# Minibinder variants against a DUF4926 domain-containing protein

The target was a DUF4926 domain-containing protein from Eubacteriales.

Target sequence: MLKLFDTVTLKNDDPETGVKAGTEGTIVDVLGNGKAFTVEFFDEDGNTIEASLYTEYTPAQLQKVETALTLT

Starting minibinder: MSRRRRRRERILELLSHFLQALRGFNVEVEESDDYVELIVRDSDDGKEVFRLYVDLDADDGESVELYMPEEPDSREKRLFNLLRRFKERIQ

Backbone model:
């Protein structure tokens, strides 16, 4: 379901990283054959929230962003 | 030959996924047997923001060019970081 470079949002606040629910991120690594993911979240200035790169996110924590784009 | 073909196929597959992350930008893709080049432009004014060149035969570290605008906005910073992740995946 989720794959490398998918755009996702965090479902619930993550107090360990400070990333808030609804923050948009991009999957940058797939772990355990899809059991967990590394997601790069960005702050409002566009900088990487570094703690997110060292956190494993599960599919249950993430919501895939479906874009209304007509790409081919 | 088969190693080059497999690396090319991997790069093109990763690129197809990566393009979905480039919302708000226009991406021009040029490919040949020997290289893939992406030119990323701001969709509003057409200005080139980034360029990524991948030489399919070269050492990975020498085959990639990435340029950051001098005063990037938050959207451009995010995109630059994602281009860096893509570069890491194809090396």
């Amino acid at each position: 379901m989720l794959k490398l470079f998918d755009t996702v949002t965090l479902k619930n606040d993550d107090p360990e990283t400070g990333v808030k629910a609804g923050t948009e991120g991009t999957i940058v690594d797939v772990l355990g054959n899809g059991k967990a993911f590394t997601v790069e979240f960005f702050d409002e200035d566009g900088n990487t929230i570094e703690a997110s790169l060292y956190t494993e996110y599960t599919p249950a924590q993430l919501q895939k962003v479906e874009t209304a784009l007509t790409l081919t | 030959m088969s190693r080059r073909r497999r690396r090319r196929e991997r790069i093109l597959e990763l690129l197809s996924h990566f393009l979905q992350a480039l919302r708000g930008f226009n991406v021009e893709v040029e490919e040949s047997d020997d290289y893939v080049e992406l030119i990323v432009r701001d969709s509003d004014d057409g200005k080139e923001v980034f360029r990524l060149y991948v030489d399919l035969d070269a050492d990975d570290g020498e085959s990639v060019e990435l340029y950051m605008p001098e005063e990037p906005d938050s959207r451009e910073k995010r995109l630059f970081n994602l281009l860096r992740r893509f570069k890491e995946r194809i090396q």

All structures here, and every gain, loss or tie in binding, were computational estimates rather than measurements.

## The interface arginines and Phe18

The binder bearing R89Y, in helix 2, was predicted to hold the target less well than the starting design. Arg89 had rested against target Leu4 and formed a salt bridge with target Asp29. Tyrosine kept the Leu4 contact but had no charge to offer the aspartate, which probably explained the loss. The starting design remained the current lead.

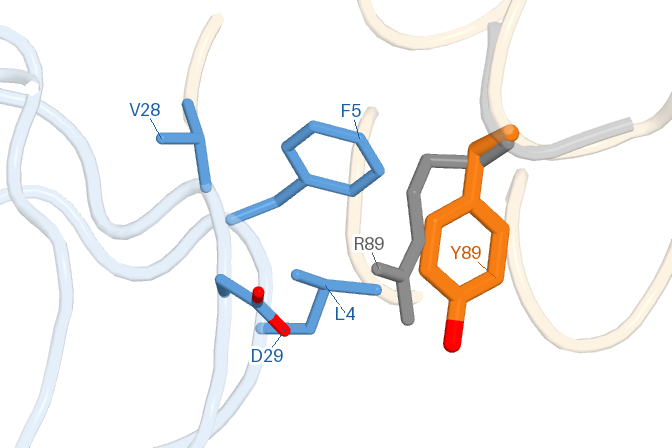
R89Y beside target Leu4, Phe5, Val28 and Asp29, with the old side chain in gray, the new one in orange and the target's residues in blue. Each close-up shows one of several predicted models, with close polar atoms joined by dashes; some don't hold up in repeat predictions, and the text doesn't count them.

Per the model, F18Y in helix 1 probably impaired recognition of the target. Phe18 had lain against target Phe5, whereas the tyrosine variant could not be placed reliably. An added hydroxyl may have been awkward in this nonpolar contact, but there was no trustworthy geometry to check that against. Phe18 was kept.

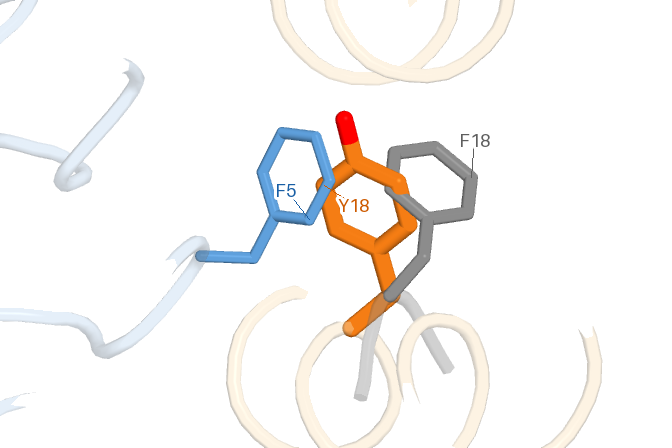
F18Y shown with target Phe5.

With R23K introduced in the loop after helix 1, the computed verdict for binding was essentially no change. Arg23 had paired with target Glu24 and leaned on target Thr67 and Leu69. Lysine kept the salt bridge and gave up the other contacts, suggesting that the positive charge was the useful feature here. The mutation was not carried forward.

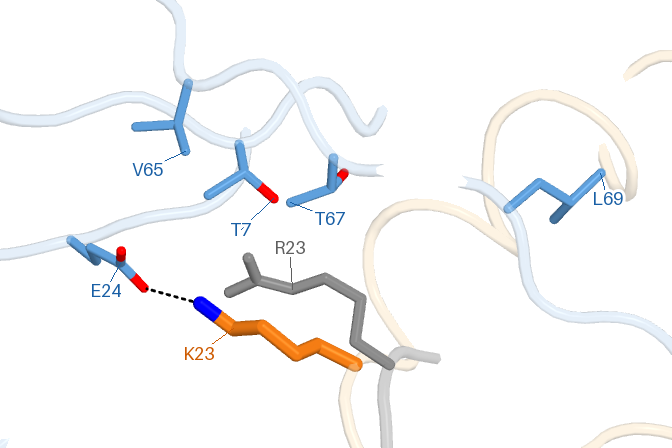
R23K among target Thr7, Glu24, Val65, Thr67 and Leu69.

Applied to helix 2, R85N was predicted to be highly detrimental to binding. Arg85 had stretched along target Val28 and Glu40, forming a salt bridge with the latter. The asparagine variant gave no dependable binding arrangement. A short, neutral amide presumably could supply neither the reach nor the charge of arginine, and the current lead stayed as it was.

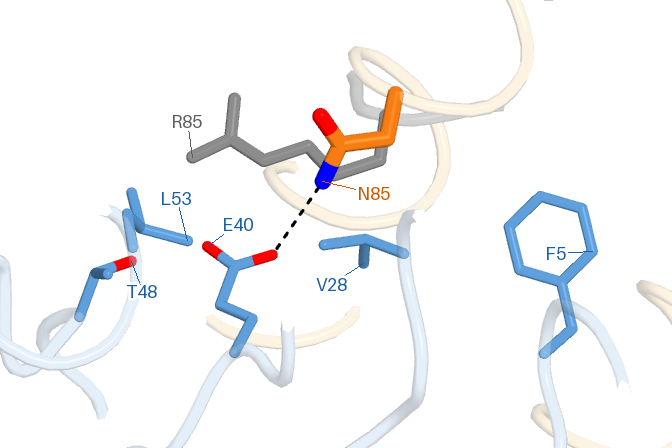
R85N with target Phe5, Val28, Glu40, Thr48 and Leu53.

## Helix 1 and position 77

Per the model, L14Y in helix 1 probably boosted affinity by a large margin. Leu14 had only grazed target Leu4 and Phe5, while the larger tyrosine ring settled against both. Nearby, binder His17 gained a hydrogen bond to the backbone of target Leu4, and binder Leu15 and Leu19 met target Leu71 and Leu69, respectively. Binder Arg85 lost its nonpolar contact with target Glu40.

The ring appeared to fill underused space and seat the helix more closely. This variant became the current lead.

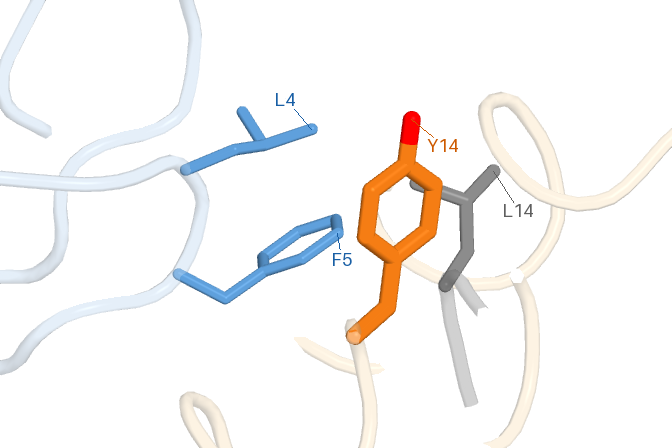
L14Y next to target Leu4 and Phe5.

The binder bearing both Y14E and Q20E in helix 1 was predicted to bind far more weakly than the current lead. Glu14 still touched target Leu4 but no longer Phe5. Gln20 had rested on target Thr7, Val65 and Thr67; Glu20 instead formed a salt bridge with target Lys3, close to the like charge of target Asp6. The contacts that His17, Leu15 and Leu19 had gained with L14Y disappeared.

New contacts in helix 2, including a salt bridge from binder Arg78 to target Glu24, did not compensate. Removal of the ring and charge repulsion were both plausible causes, but this variant could not separate them. Neither mutation was kept.

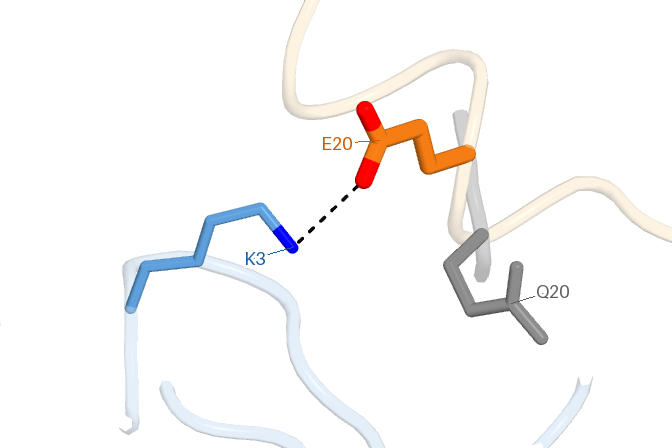
Q20E near target Lys3, with the old binder laid onto the new pose.

Per the model, H17Y in helix 1 probably impaired recognition severely. Both histidine and tyrosine lay against target Lys3 and Phe5, but only histidine hydrogen-bonded to the backbone of target Leu4. Binder Tyr14 also lost target Phe5, and binder Leu15 and Leu19 lost target Leu71 and Leu69, although Arg23 and Arg85 picked up contacts elsewhere. The compact imidazole seemed to suit a spot where a longer ring disturbed its neighbours. His17 stayed.

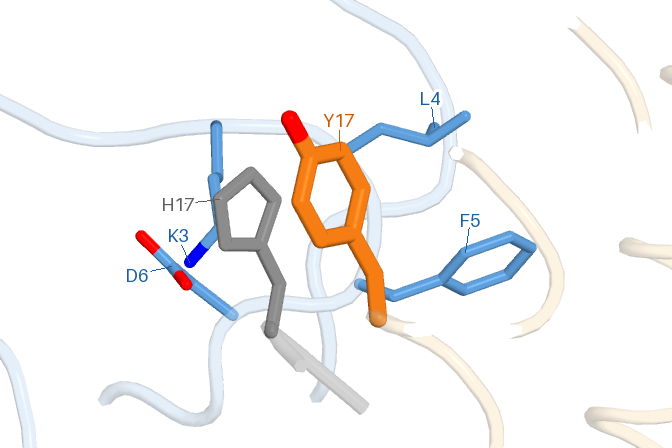
H17Y alongside target Lys3, Leu4, Phe5 and Asp6.

With Q20N in helix 1 and K77R in helix 2 introduced together, the computed verdict for binding was improvement. Asn20 retained glutamine's contacts with target Thr7 and Thr67, and traded side-on contact with Val65 for hydrogen bonds to the backbone of Val65 and Glu66. Arg77 stayed against target Gly46, as lysine had, and added a hydrogen bond to the backbone of target Asp45. Binder Asn81 also bonded to the Gly46 backbone, and binder Leu19 reached target Thr67.

Loops often leave backbone groups free for amide and guanidinium partners, so either mutation could have helped. Neither was tested alone, and both entered the current lead.

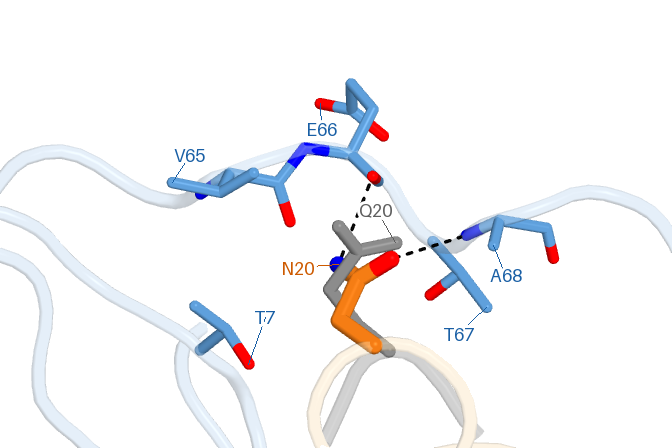
Q20N with target Thr7, Val65, Glu66, Thr67 and Ala68.

Applied to this lead, L19E in helix 1 was predicted to be strongly detrimental to binding. Leu19 had touched target Thr67 and Leu71. Glutamate kept only Thr67, and binder Leu15 lost its hold on Leu71 too. A carboxylate probably fitted poorly in this cluster of leucines, so the mutation was dropped.

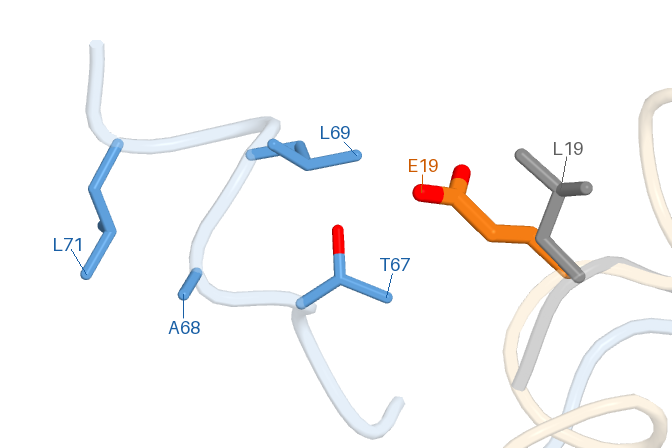
L19E beside target Thr67, Ala68, Leu69 and Leu71.

Per the model, S16E in helix 1 probably did not alter affinity appreciably. Ser16 had only brushed target Thr67, while the longer glutamate reached target Leu71. Binder His17 exchanged its hydrogen bond to the Leu4 backbone for one to target Asp6. Position 16 seemed peripheral enough to tolerate a charge, and the histidine seemed able to switch partners at little cost. The current lead retained serine.

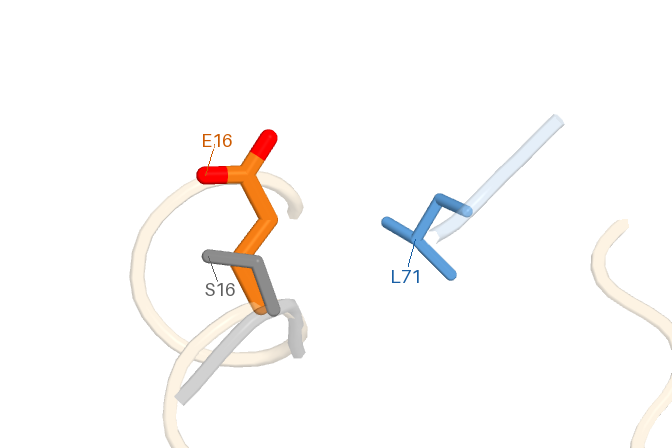
S16E shown with target Leu71.

The binder bearing L19H was predicted to hold the target much less well than the current lead. Histidine replaced leucine's nonpolar contacts with target Thr67 and Leu71 by a hydrogen bond to Thr67. Binder Leu15 again lost Leu71, and binder Asn20 lost its bond to the backbone of target Glu66. Together with L19E, this suggested that position 19 needed a hydrophobic side chain more than a polar partner for the threonine. Leu19 was kept.

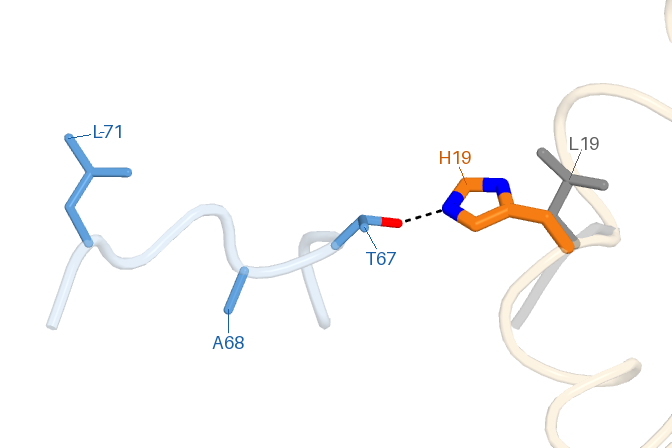
L19H near target Thr67, Ala68 and Leu71.

## Position 86 in helix 2

Per the model, F86Y probably impaired recognition of the target to a large degree. Phe86 had sat against target Phe5, and tyrosine touched both Phe5 and Thr26. New contacts appeared from binder Asn20 to target Thr67, Arg77 to Asn47, and Arg78 to Glu24. In helix 1, however, Tyr14 and His17 lost their interactions with target Leu4, and Leu15 lost target Leu71. The hydroxyl may have shifted the fit at that helix's expense, and the variant was set aside.

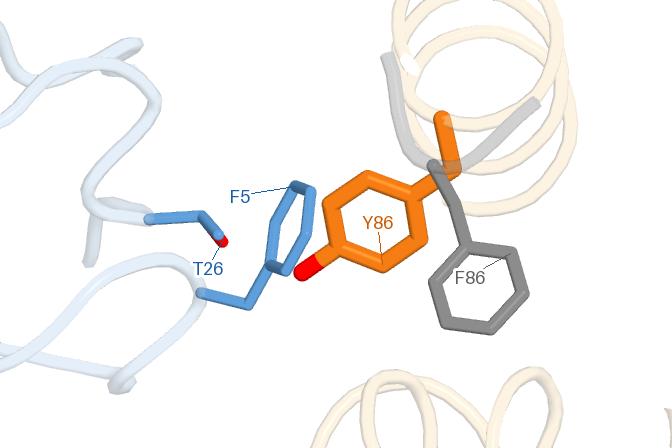
F86Y with target Phe5 and Thr26.

With F86I introduced, the computed verdict for binding was severe impairment. Isoleucine still touched target Phe5, and no other contact changed, so the contacts alone did not explain the result. A branched aliphatic side chain may have matched Phe5 less well than a flat ring did. The current lead was unchanged.

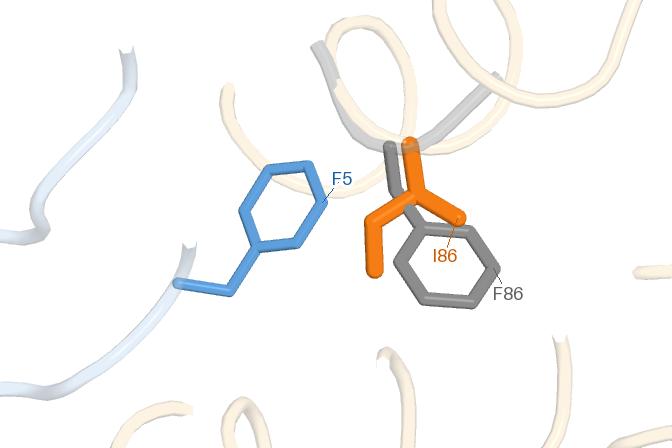
F86I next to target Phe5.

Applied to the same lead, F86A was predicted to be very detrimental to binding. Alanine remained in contact with target Phe5, and binder Arg78 gained contact with target Gly46, but the helix 1 interactions lost with F86Y were lost again. Since a more polar ring, a branched chain and a small methyl group all fared badly, the site appeared to require phenylalanine's particular size and nonpolar shape. Phe86 stayed.

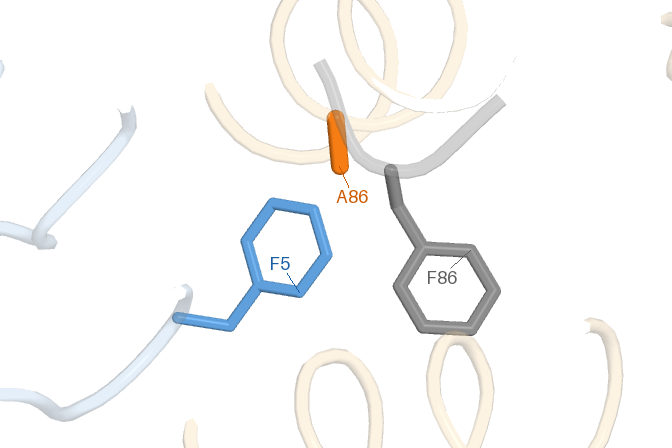
F86A beside target Phe5.

## Strand 1 and helix 1

Per the model, V27F in strand 1 probably raised affinity. Val27 had made only glancing contact with target Thr72, and Phe27 was similarly marginal, near target Leu69. Binder Asn20 gained a hydrogen bond to target Thr67 and lost the one to the Glu66 backbone. These contacts did not clearly explain the gain, which may have come indirectly from the ring supporting the binder's own fold. The variant became the current lead.

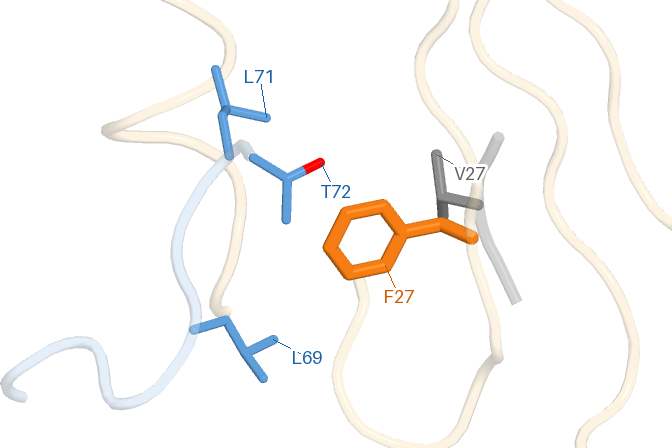
V27F near target Leu69, Leu71 and Thr72.

The binder bearing Y14F in helix 1 was predicted to bind far less well than the current lead. Tyr14 had covered target Leu4 and Phe5, whereas phenylalanine touched only Phe5, and binder His17 lost its bond to the Leu4 backbone. Aromatic bulk alone therefore seemed insufficient. The hydroxyl may have extended or oriented the ring, although no hydrogen bond from it to the target was seen. Tyr14 was retained.

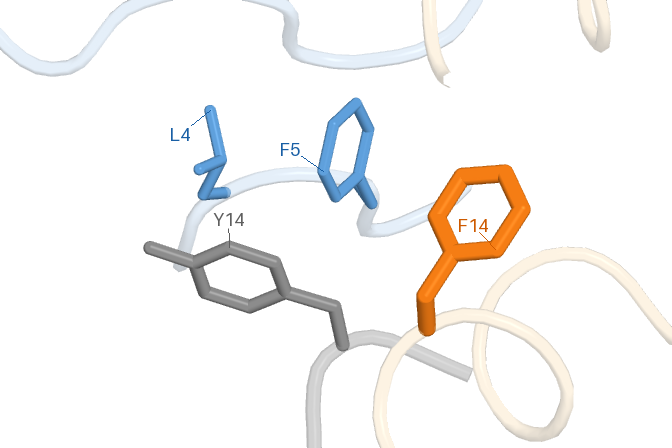
Y14F with target Leu4 and Phe5.

Per the model, L15V in helix 1 probably weakened recognition of the target. Both side chains touched target Leu71, so no lost partner accounted for the decline. Valine is shorter and less favourable in a helix, and either property could have contributed. Leu15 was kept.

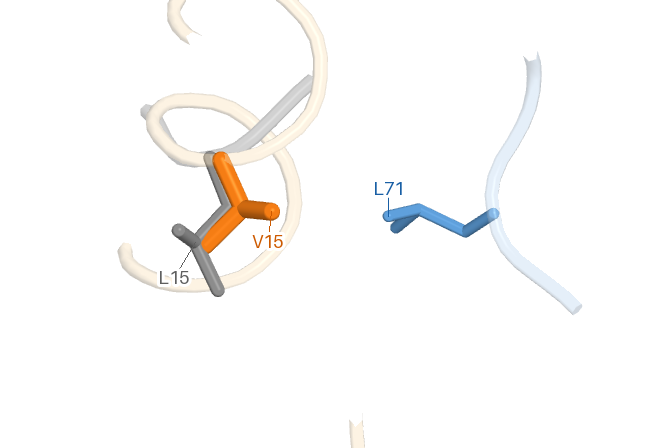
L15V shown with target Leu71.

With F27E introduced in strand 1, the computed verdict for binding was impairment. Phe27 had just skimmed target Leu69, while glutamate made no consistent contact with the target, and binder Asn20 lost its hydrogen bond to target Thr67. That bond had arrived with Phe27 and left with it, consistent with an indirect role for the ring. The mutation was not adopted.

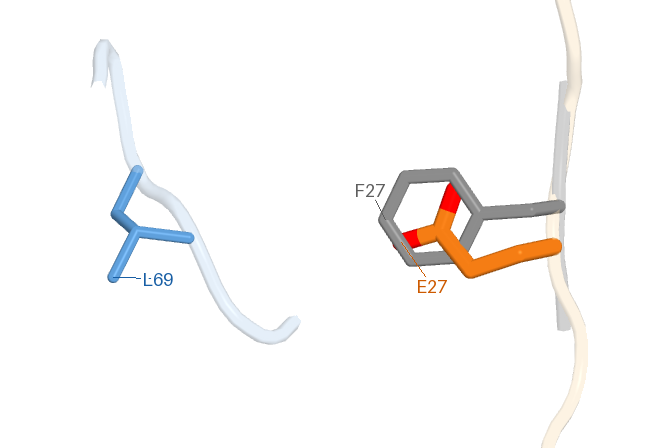
F27E near target Leu69.

## The resulting interface

The best design carried L14Y, Q20N, V27F and K77R. It was predicted to bind far better than the starting design, and its interface was modelled with confidence.

Final minibinder: MSRRRRRRERILEYLSHFLNALRGFNFEVEESDDYVELIVRDSDDGKEVFRLYVDLDADDGESVELYMPEEPDSRERRLFNLLRRFKERIQ

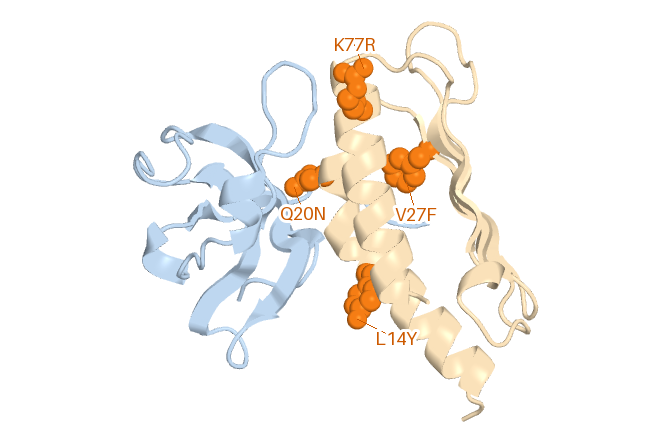
The whole final complex, with the target in pale blue, the binder in pale orange and the side chains that differ from the start as orange spheres.

The predictions favored a binder that surrounded target Leu4 and Phe5 with closely fitted rings: tyrosine at 14, histidine at 17, and phenylalanine at 18 and 86. Even adding or removing a hydroxyl at 14, 18 or 86 was unfavourable. Along the target's C-terminal stretch from Leu69 to Leu71, they favored leucine at binder positions 15 and 19, with phenylalanine at 27 at the margin.

Around these nonpolar patches, the predictions favored positive side chains facing the target's acids: Arg85 for Glu40, Arg89 for Asp29, and arginine or lysine at 23 for Glu24. Asn20 and Arg77, favored as a pair, supplied hydrogen bonds to the backbone of target loops. Binder Arg78, Asn81 and Leu82 lay against target Phe42 but were never varied, so their preferences remained unknown.

The changes to avoid, by these predictions, were neutral replacements for Arg85 or Arg89, polar or charged residues at 19, valine at 15, glutamate at 27 or at 14 and 20 together, and changes to the size or polarity of the rings around target Phe5. Glutamate was tolerated at position 16, but brought no predicted gain.